Residue replacements in a minibinder against an SgcJ/EcaC family oxidoreductase

Target sequence: MEHERRNIEQLMRRYITAWHEQNWDDWGQLFEKESDFISWRGWWGRTRDENVTLHRATPTAIESQMVNYSLTTEKVAFLSESIALVHAKWTWRDFSEDVSPPSDREGLLTMVLVKNDGDWLIRALHNSRVIE

Starting binder sequence: DDEDVEVEFEPVDGDDDEYELRLIVDGEELTFEFSEDDVREFVPEILNQDFEFSEFAKIMKALKEETREFRENGFPKGADVLEKVLTELYSLLI

This is the structural model for those sequences.
């Protein structure tokens, strides 16, 4: 379990590194081919490919702000030898859409990870946003 | 590329602050006319359509390509408006 916890922590580091670099090929390889991505408004992608397509279309005005996004793993729970539950907190400082003043955003990711052939991949990801 | 989504964007004749966006999704055409100042209020109309996640992803892809083309062809004002539409969509989707 300690070794597997370190592997999951490494996956979370690859996630945020690839996201900061807009390396959507590396980011996408963290997901199973058939995996769920559910946005904070409830949009539900069911494949890695459509999830990557959406993220590759990140607007240029947003790309320069992605360095302000941070992700902290809050919990890793092993449900079995091959299934893990992860909760992480994200923050995005000074998020700006050009049509409104910059503001901070925050929320949580919940992930189900599955291990196949010694490798952990994301099977499902729910994004949430804390609204005040 | 999966090209079942097409986007057409142009200024409205005789009004420098008005724009028309046409989305063609699986042969169905939707037309939106808006002012640059109305982007925040207009974009939710796109999200109220009954599109699937993959269709929104393709719409975003098409809008990003159209923005690049407007900038490369010397129409930076139009490109800036498209970028505002894109960023508002992004903030509501992700």
């Amino acid at each position: 379990m300690e070794h597997e916890r370190r592997n999951i922590e490494q996956l979370m580091r690859r996630y945020i590194t690839a996201w900061h670099e807009q390396n959507w090929d590396d980011w996408g390889q963290l997901f199973e081919k058939e995996s769920d991505f559910i946005s904070w408004r409830g949009w539900w992608g069911r494949t890695r490919d459509e999830n990557v397509t959406l993220h590759r279309a990140t607007p240029t005005a947003i790309e320069s702000q992605m360095v302000n996004y941070s992700l902290t793993t809050e919990k890793v729970a092993f449900l079995s030898e091959s299934i893990a539950l992860v909760h992480a907190k994200w923050t995005w400082r000074d998020f700006s859409e050009d049509v409104s003043p910059p503001s901070d955003r925050e929320g949580l990711l919940t992930m189900v990870l599955v291990k196949n052939d010694g490798d952990w991949l994301i099977r499902a990801l729910h994004n949430s946003r804390v609204i005040e | 590329d999966d090209e079942d989504v097409e986007v057409e964007f142009e200024p409205v004749d005789g009004d420098d602050d008005e724009y028309e966006l046409r989305l063609i999704v699986d042969g169905e055409e939707l037309t939106f006319e808006f002012s640059e100042d109305d982007v925040r209020e207009f974009v939710p109309e796109i999200l109220n359509q009954d599109f699937e996640f993959s269709e929104f992803a393709k719409i975003m892809k098409a809008l990003k390509e159209e923005t690049r083309e407007f900038r490369e062809n010397g129409f930076p004002k139009g490109a800036d408006v498209l970028e505002k539409v894109l960023t508002e969509l992004y903030s509501l989707l992700i």

The target was an SgcJ/EcaC family oxidoreductase from Pseudomonadota, possibly a single domain of it, and the binder had 94 residues. The site on the target included a strand bearing Trp43 and Trp44, a largely helical stretch from Glu50 to Met66, and an acidic loop containing Glu97 and Asp98. All structures and binding outcomes here came from computational prediction, and none was measured. Each round began from the best design so far, called the parent sequence.

Round 1 combined F53K and E88R. Binder Phe53 had packed against target Phe37, Trp43, Trp44, Gly45, Glu50, Asn51 and Leu54, while binder Glu88 lay near the like charge of target Glu97. The variant came out behind in the prediction. Arg88 formed a salt bridge with target Glu97, but Lys53 touched only target Trp43. The new charge pair probably could not repay the loss of a well-packed aromatic ring.

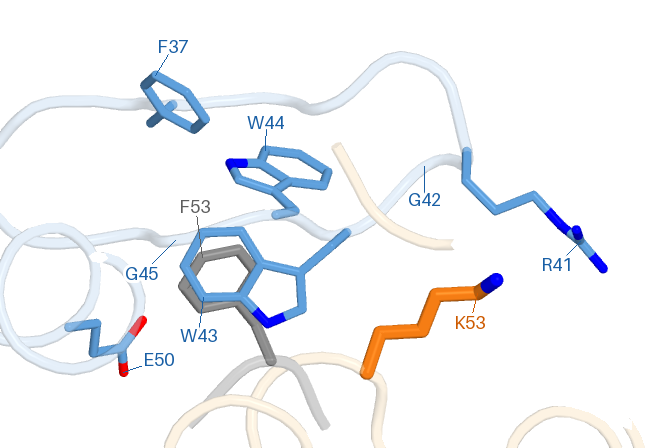
F53K near target Phe37, Trp43, Trp44 and Glu50, with the old side chain in gray, the new one in orange and target residues in blue. Each close-up shows one of several predicted models, with close polar atoms joined by dashes; the description keeps to bonds found in a majority of the models.

Round 2 made the replacements E83R, K84S and Y90I. Binder Glu83 had hydrogen-bonded to the backbone of target Thr60 and Ala61, Lys84 had touched target Val99, and Tyr90 had rested against target Thr58, Pro59, Ile62 and Trp92. The prediction put this design far behind. Arg83 and Ser84 both engaged target Asp98, while Ile90 reached only target Leu54 and Pro59. Lost aromatic packing was a plausible cause, though it was not isolated.

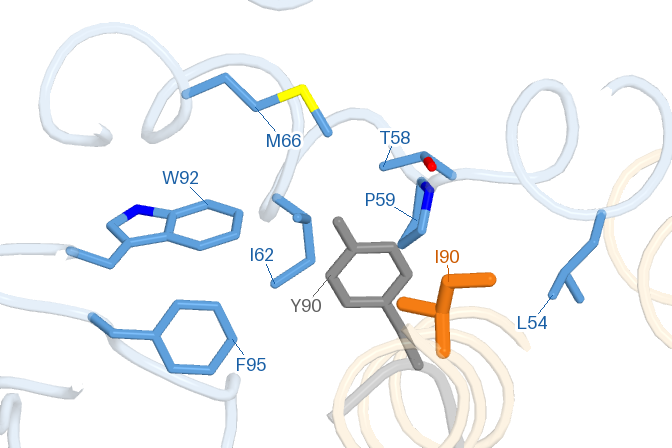
Y90I beside target Leu54, Pro59, Ile62 and Trp92.

Round 3 paired L86A with Y90W, changing two binder residues that both lay against target Pro59. The pair came out ahead in the prediction and became the parent sequence. Ala86 still touched the proline. Trp90 kept the tyrosine's contacts, reached target Phe95 and hydrogen-bonded to target Thr58. The larger ring probably filled this hydrophobic pocket better, perhaps with room provided by the alanine, but neither replacement was tested alone.

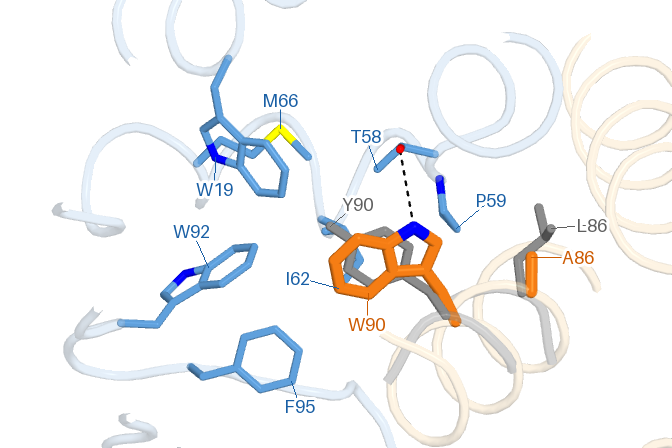
Y90W and L86A with target Trp19, Thr58, Pro59, Ile62 and Phe95.

Round 4 introduced P44E, F56L and I94T. Binder Pro44 had no steady contact, Phe56 had packed on target Trp43 and Leu54, and Ile94 had touched target Leu54 and made a backbone hydrogen bond with target Trp40. This design also finished ahead in the prediction, and all three replacements were carried into the parent sequence. Glu44 grazed target Arg41, Leu56 stayed on target Trp43, and Thr94 made a backbone hydrogen bond with target Asn127. Elsewhere, binder Trp90 reached target Trp19 and binder Lys84 formed a salt bridge with target Asp98. The gain may have reflected a resettling of the whole interface.

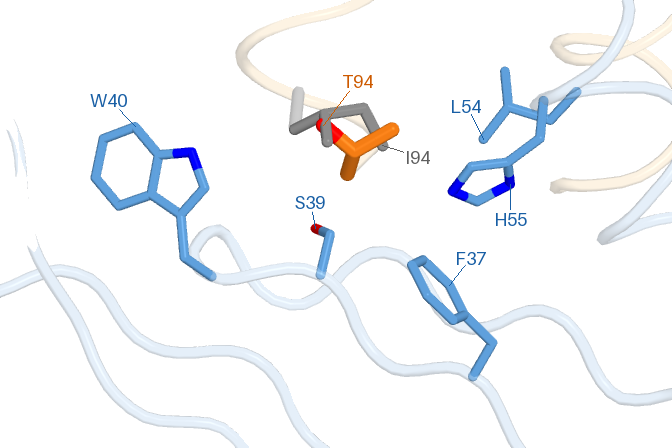
I94T near target Phe37, Trp40, Leu54 and His55.

Round 5 tested F53M, M60I and E83D. Binder Phe53 still occupied its patch beside target Trp43, Met60 lay on target Leu54 and Pro59, and Glu83 bonded to the backbone of target Thr60 and Ala61. The variant fell far behind in the prediction. Met53 lost target Phe37, Glu50 and Leu54, Ile60 touched only target Ala57, and the shorter Asp83 lost the hydrogen bonds. Keeping each residue's chemical class was apparently not enough when shape and reach changed.

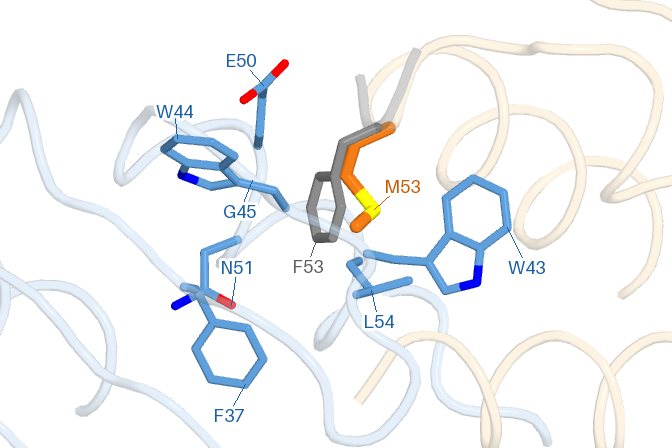
F53M among target Phe37, Trp43, Trp44, Glu50 and Leu54.

Round 6 brought together E83M, E88Q and L92Y. These replaced the binder's hydrogen-bonding Glu83, the Glu88 near target Glu97, and Leu92, which leaned on target Arg41. The design came out level with the parent sequence in the prediction and was not kept. Met83 packed on target Pro59 and Ala61, Gln88 removed the like charge, and Tyr92 retained the leucine's contacts. Neither the hydrogen bonds of Glu83 nor the repulsion at Glu88 seemed decisive.

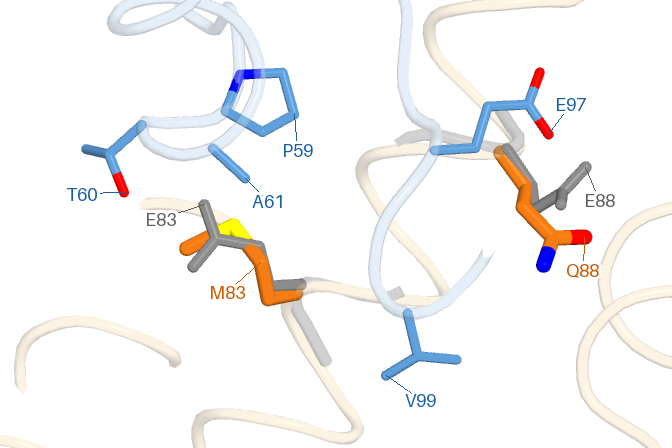
E83M and E88Q with target Pro59, Thr60, Ala61 and Glu97.

Round 7 made D17N and E28D, in a binder loop and strand respectively, at positions with no steady target contact. The prediction was essentially unchanged. The new residues made no steady contact either. The salt bridge between binder Lys84 and target Asp98 disappeared, suggesting that it was fragile and contributed little.

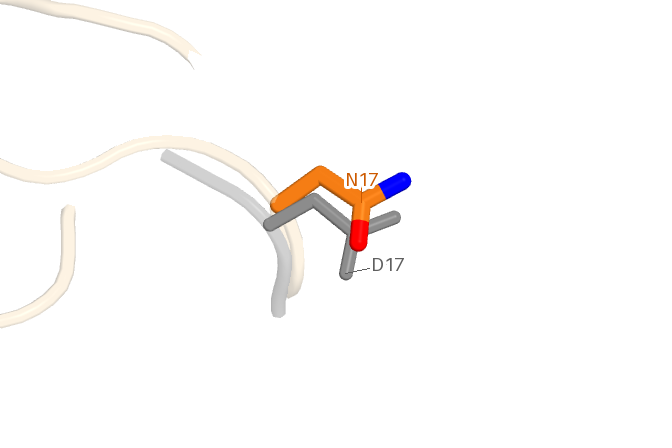
D17N, with no target residue close enough to be drawn.

Round 8 combined F53S, at the binder's aromatic contact, with L93V, where the leucine had packed on target Trp43 and Leu54. In the prediction the pair ended far behind. Val93 kept both partners, whereas Ser53 gave up most of the ring's packing and hydrogen-bonded to target Trp43, Trp44 and Glu50. Polar bonds seemed a poor substitute for covering this surface. Lysine, methionine and serine at binder position 53 had now each accompanied a setback, though always alongside other replacements.

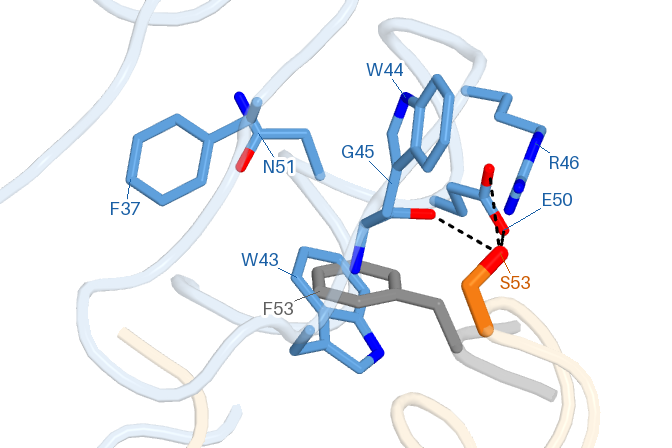
F53S near target Phe37, Trp43, Trp44 and Glu50.

Round 9 tried S91T and L92M. Binder Ser91 had hydrogen-bonded to target Trp40 and Glu97, and Leu92 had bonded to target Ser39 while packing on Arg41. The variant drew level in the prediction, so the parent sequence stayed. Thr91 traded the bond to target Glu97 for contact with target Phe95, and Met92 behaved like the leucine. The bonds to target Trp40 and Ser39 survived, as might be expected of bonds involving the backbone.

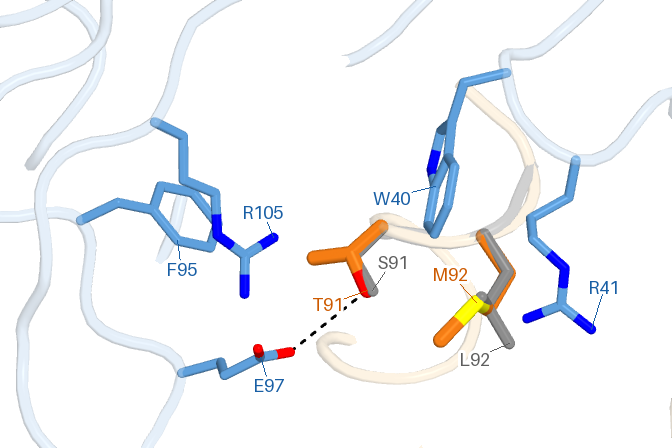
L92M and S91T with target Trp40, Arg41, Phe95 and Glu97.

Round 10 paired K61V with T87V. Binder Lys61 had only brushed target Ala57, and Thr87 had packed on target Ile62 and Glu97. The prediction placed the pair neither ahead nor behind. Val61 settled against target Ala57, and Val87 added target Pro59. Valine resembles threonine in shape, so the hydroxyl at binder position 87 was probably dispensable.

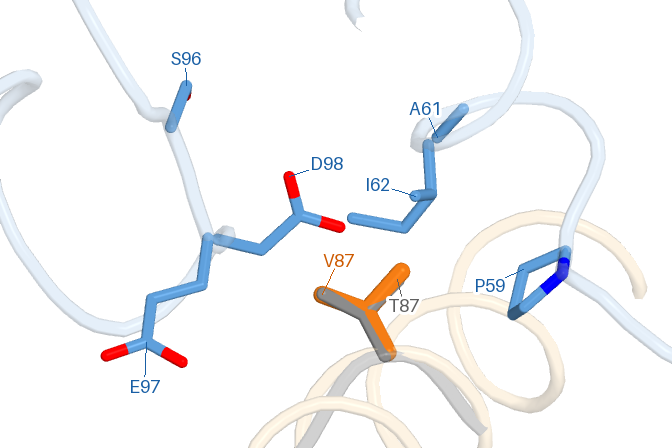
T87V beside target Pro59, Ile62 and Glu97.

Round 11 repeated K61V with A57V, where the binder's alanine had rested on target Thr53 and Leu54. Again the prediction showed a tie. Val57 kept the same partners and Val61 barely reached the target, while binder Ser54 lost its contacts with target Glu50. A little extra bulk appeared to fit without bringing any benefit.

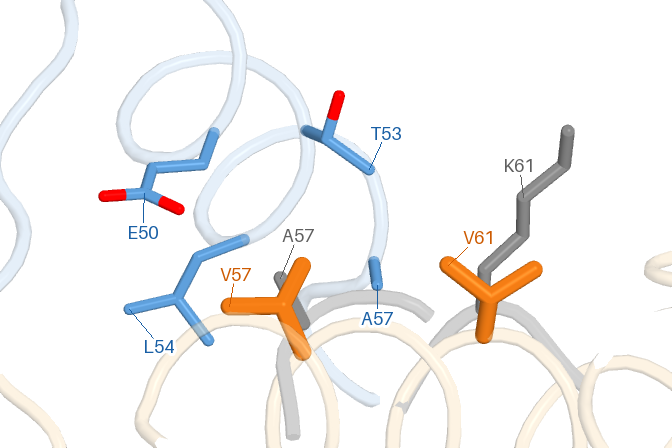
A57V and K61V facing target Glu50, Thr53, Leu54 and Ala57.

Round 12 introduced L47F, E65A and L92M. Binder Leu47 had packed on target Trp43, Glu65 had no steady contact, and Leu92 lay on target Arg41. The design kept pace with the parent sequence in the prediction. Phe47 remained on target Trp43, Ala65 stayed out of the interface, and Met92 added target Trp40. Either large hydrophobic side chain seemed adequate at binder position 47.

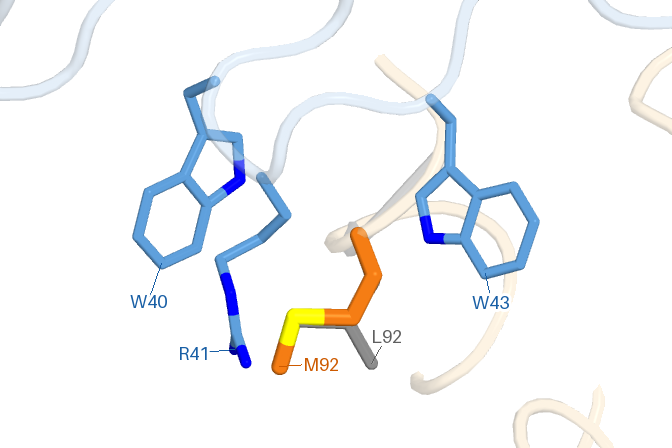
L92M with target Trp40, Arg41 and Trp43.

Round 13 combined T87V and L92M, at the binder positions that touched target Ile62 and Arg41 respectively. Together they came out level in the prediction. Val87 again reached target Pro59, and Met92 preserved the old contacts. Two replacements that had been tolerated in other combinations thus added up to no gain.

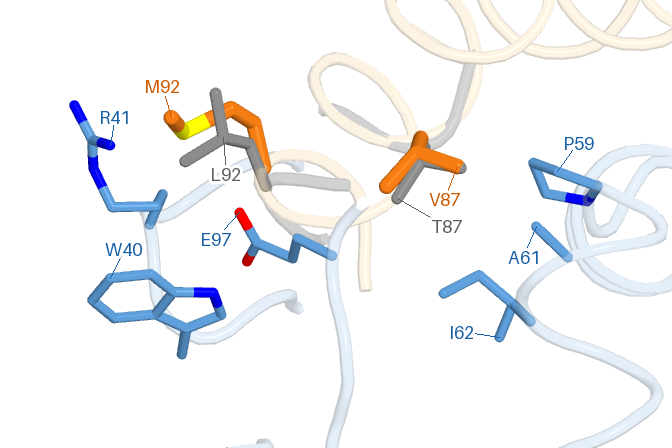
T87V and L92M with target Arg41, Pro59, Ile62 and Glu97.

Round 14 made L56K, E83R and L93S. Binder Leu56 and Leu93 had both packed on target Trp43, with Leu93 also on target Leu54, and Glu83 had bonded to target Thr60 and Ala61. The variant came out behind in the prediction. Lys56 and Ser93 still touched the tryptophan, but Ser93 lost target Leu54, and Arg83 turned to target Asp98. Placing polar groups on a hydrophobic surface was a likely cost, although the arginine may have contributed.

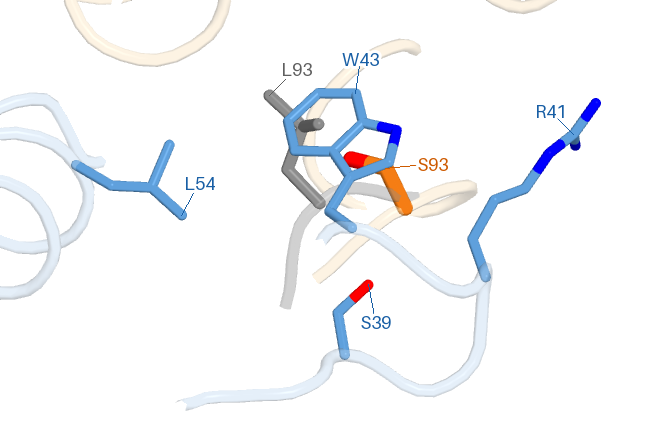
L93S near target Ser39, Trp43 and Leu54.

Round 15 tested R40E and K84A. Binder Arg40 had barely reached target Val99, while Lys84 formed the salt bridge with target Asp98. The prediction hardly moved. Glu40 remained marginal, and Ala84 touched target Asp98 without pairing charges, supporting the inference that this salt bridge mattered little.

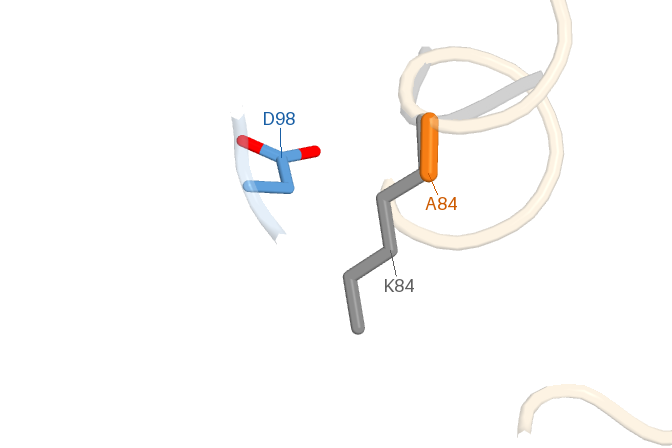
K84A next to target Asp98.

Round 16 paired E83S with S91E, replacing binder residues that had hydrogen-bonded to target Thr60 and Ala61 and to target Trp40 and Glu97, respectively. The result was a draw in the prediction. Ser83 scarcely touched target Ala61, again suggesting that the glutamate was not essential. Glu91 formed salt bridges with target Arg105 and Arg129 but sat close to target Glu97, so attraction and repulsion may have cancelled.

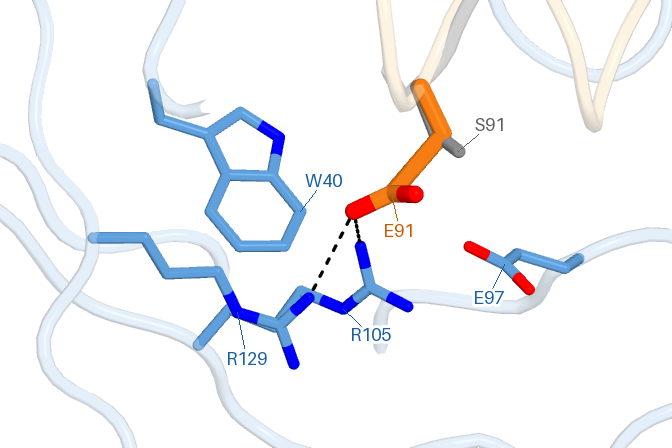
S91E among target Trp40, Glu97, Arg105 and Arg129.

Round 17 combined L47A and L92Y, where the binder's leucines had packed on target Trp43 and Arg41 respectively. This pair landed behind in the prediction. Ala47 barely reached the tryptophan, and Tyr92 stayed on the arginine but lost the backbone bond to target Ser39. Since L92Y had been tolerated in round 6, the loss of bulk at binder position 47 was the likelier cause.

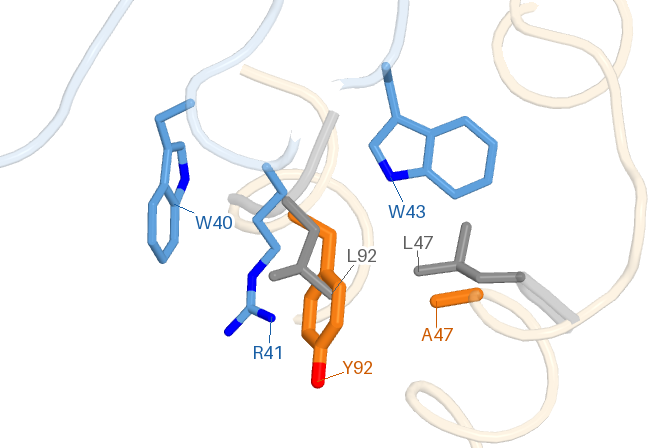
L92Y and L47A with target Trp40, Arg41 and Trp43.

Round 18 tried K64S, S91Y and L92E. Binder Lys64 had bonded to the backbone of target Arg56 and Thr58 and paired with target Glu63, while binder Ser91 and Leu92 lay by target Trp40 and Arg41. The variant finished even with the parent sequence in the prediction. Ser64 lost the lysine's polar contacts, Tyr91 packed on target Ile62 and Phe95, and Glu92 formed a salt bridge with target Arg41. Gains may have offset losses, or none of these contacts weighed heavily.

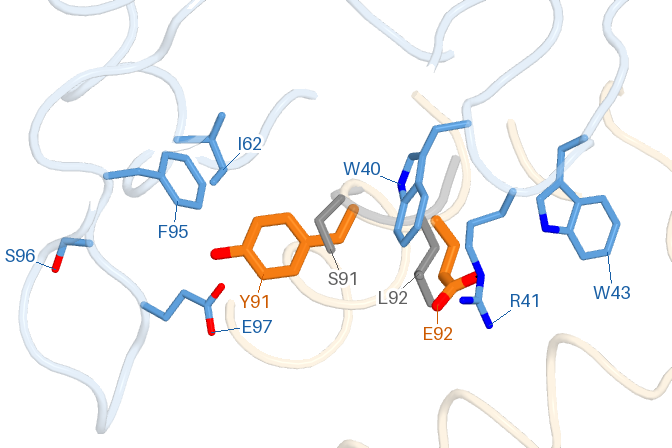
S91Y and L92E with target Trp40, Arg41, Ile62 and Phe95.

Round 19 made A57R, E83T and L93N. Binder Ala57 had sat against target Thr53 and Leu54, Glu83 against target Thr60 and Ala61, and Leu93 against target Trp43 and Leu54. The design came out far behind in the prediction. Its placement on the target was too uncertain for contacts to be read. Crowding by Arg57 and the polarity of Asn93 were possible causes, but remained conjecture.

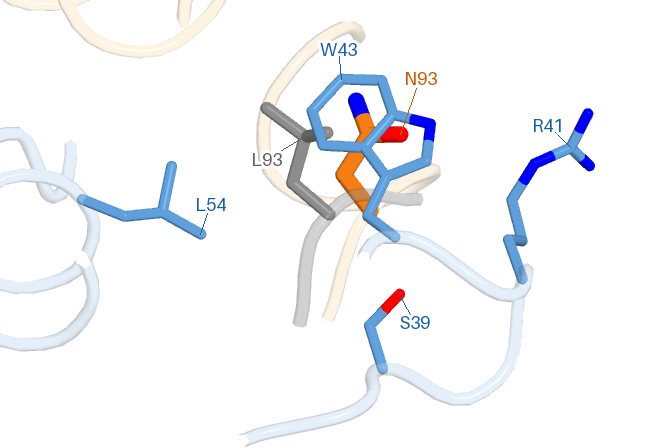
L93N with target Ser39, Arg41, Trp43 and Leu54.

The best design overall was the parent sequence from round 4, carrying P44E, F56L, L86A, Y90W and I94T. It came out ahead of the starting binder in the prediction, and its interface was modelled with confidence.

Final binder sequence: DDEDVEVEFEPVDGDDDEYELRLIVDGEELTFEFSEDDVREFVEEILNQDFEFSELAKIMKALKEETREFRENGFPKGADVLEKVATELWSLLT

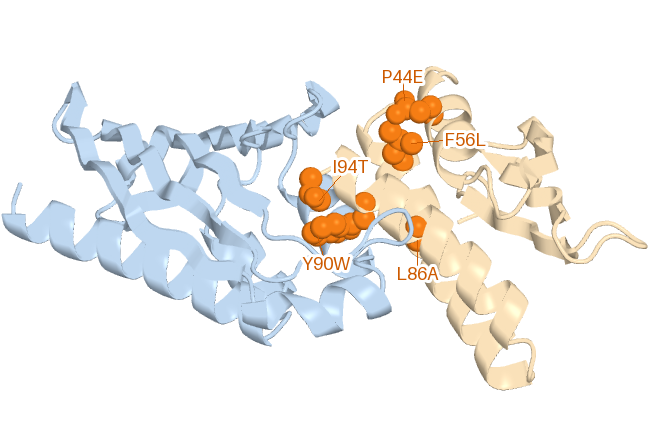
The final complex, with the target in pale blue, the binder in pale orange and side chains that differ from the start as orange spheres.

For this target, the predictions favored two aromatic anchors on the binder. Phe53 covered the patch around target Phe37, Trp43, Trp44 and Leu54, and Trp90, with alanine at binder position 86, filled the pocket lined by target Trp19, Pro59, Ile62 and Trp92. They also favored hydrophobic side chains at binder positions 47, 56 and 93 against target Trp43, methionine at 60 against target Leu54 and Pro59, and a small residue at 57. Binder positions 91 and 92 accepted varied side chains, and added salt bridges brought no clear gain. The changes to avoid, judging from replacements made in combination, were removing either aromatic ring, shrinking binder Leu47, and putting polar or charged residues against the hydrophobic surface of target Trp43 and Leu54.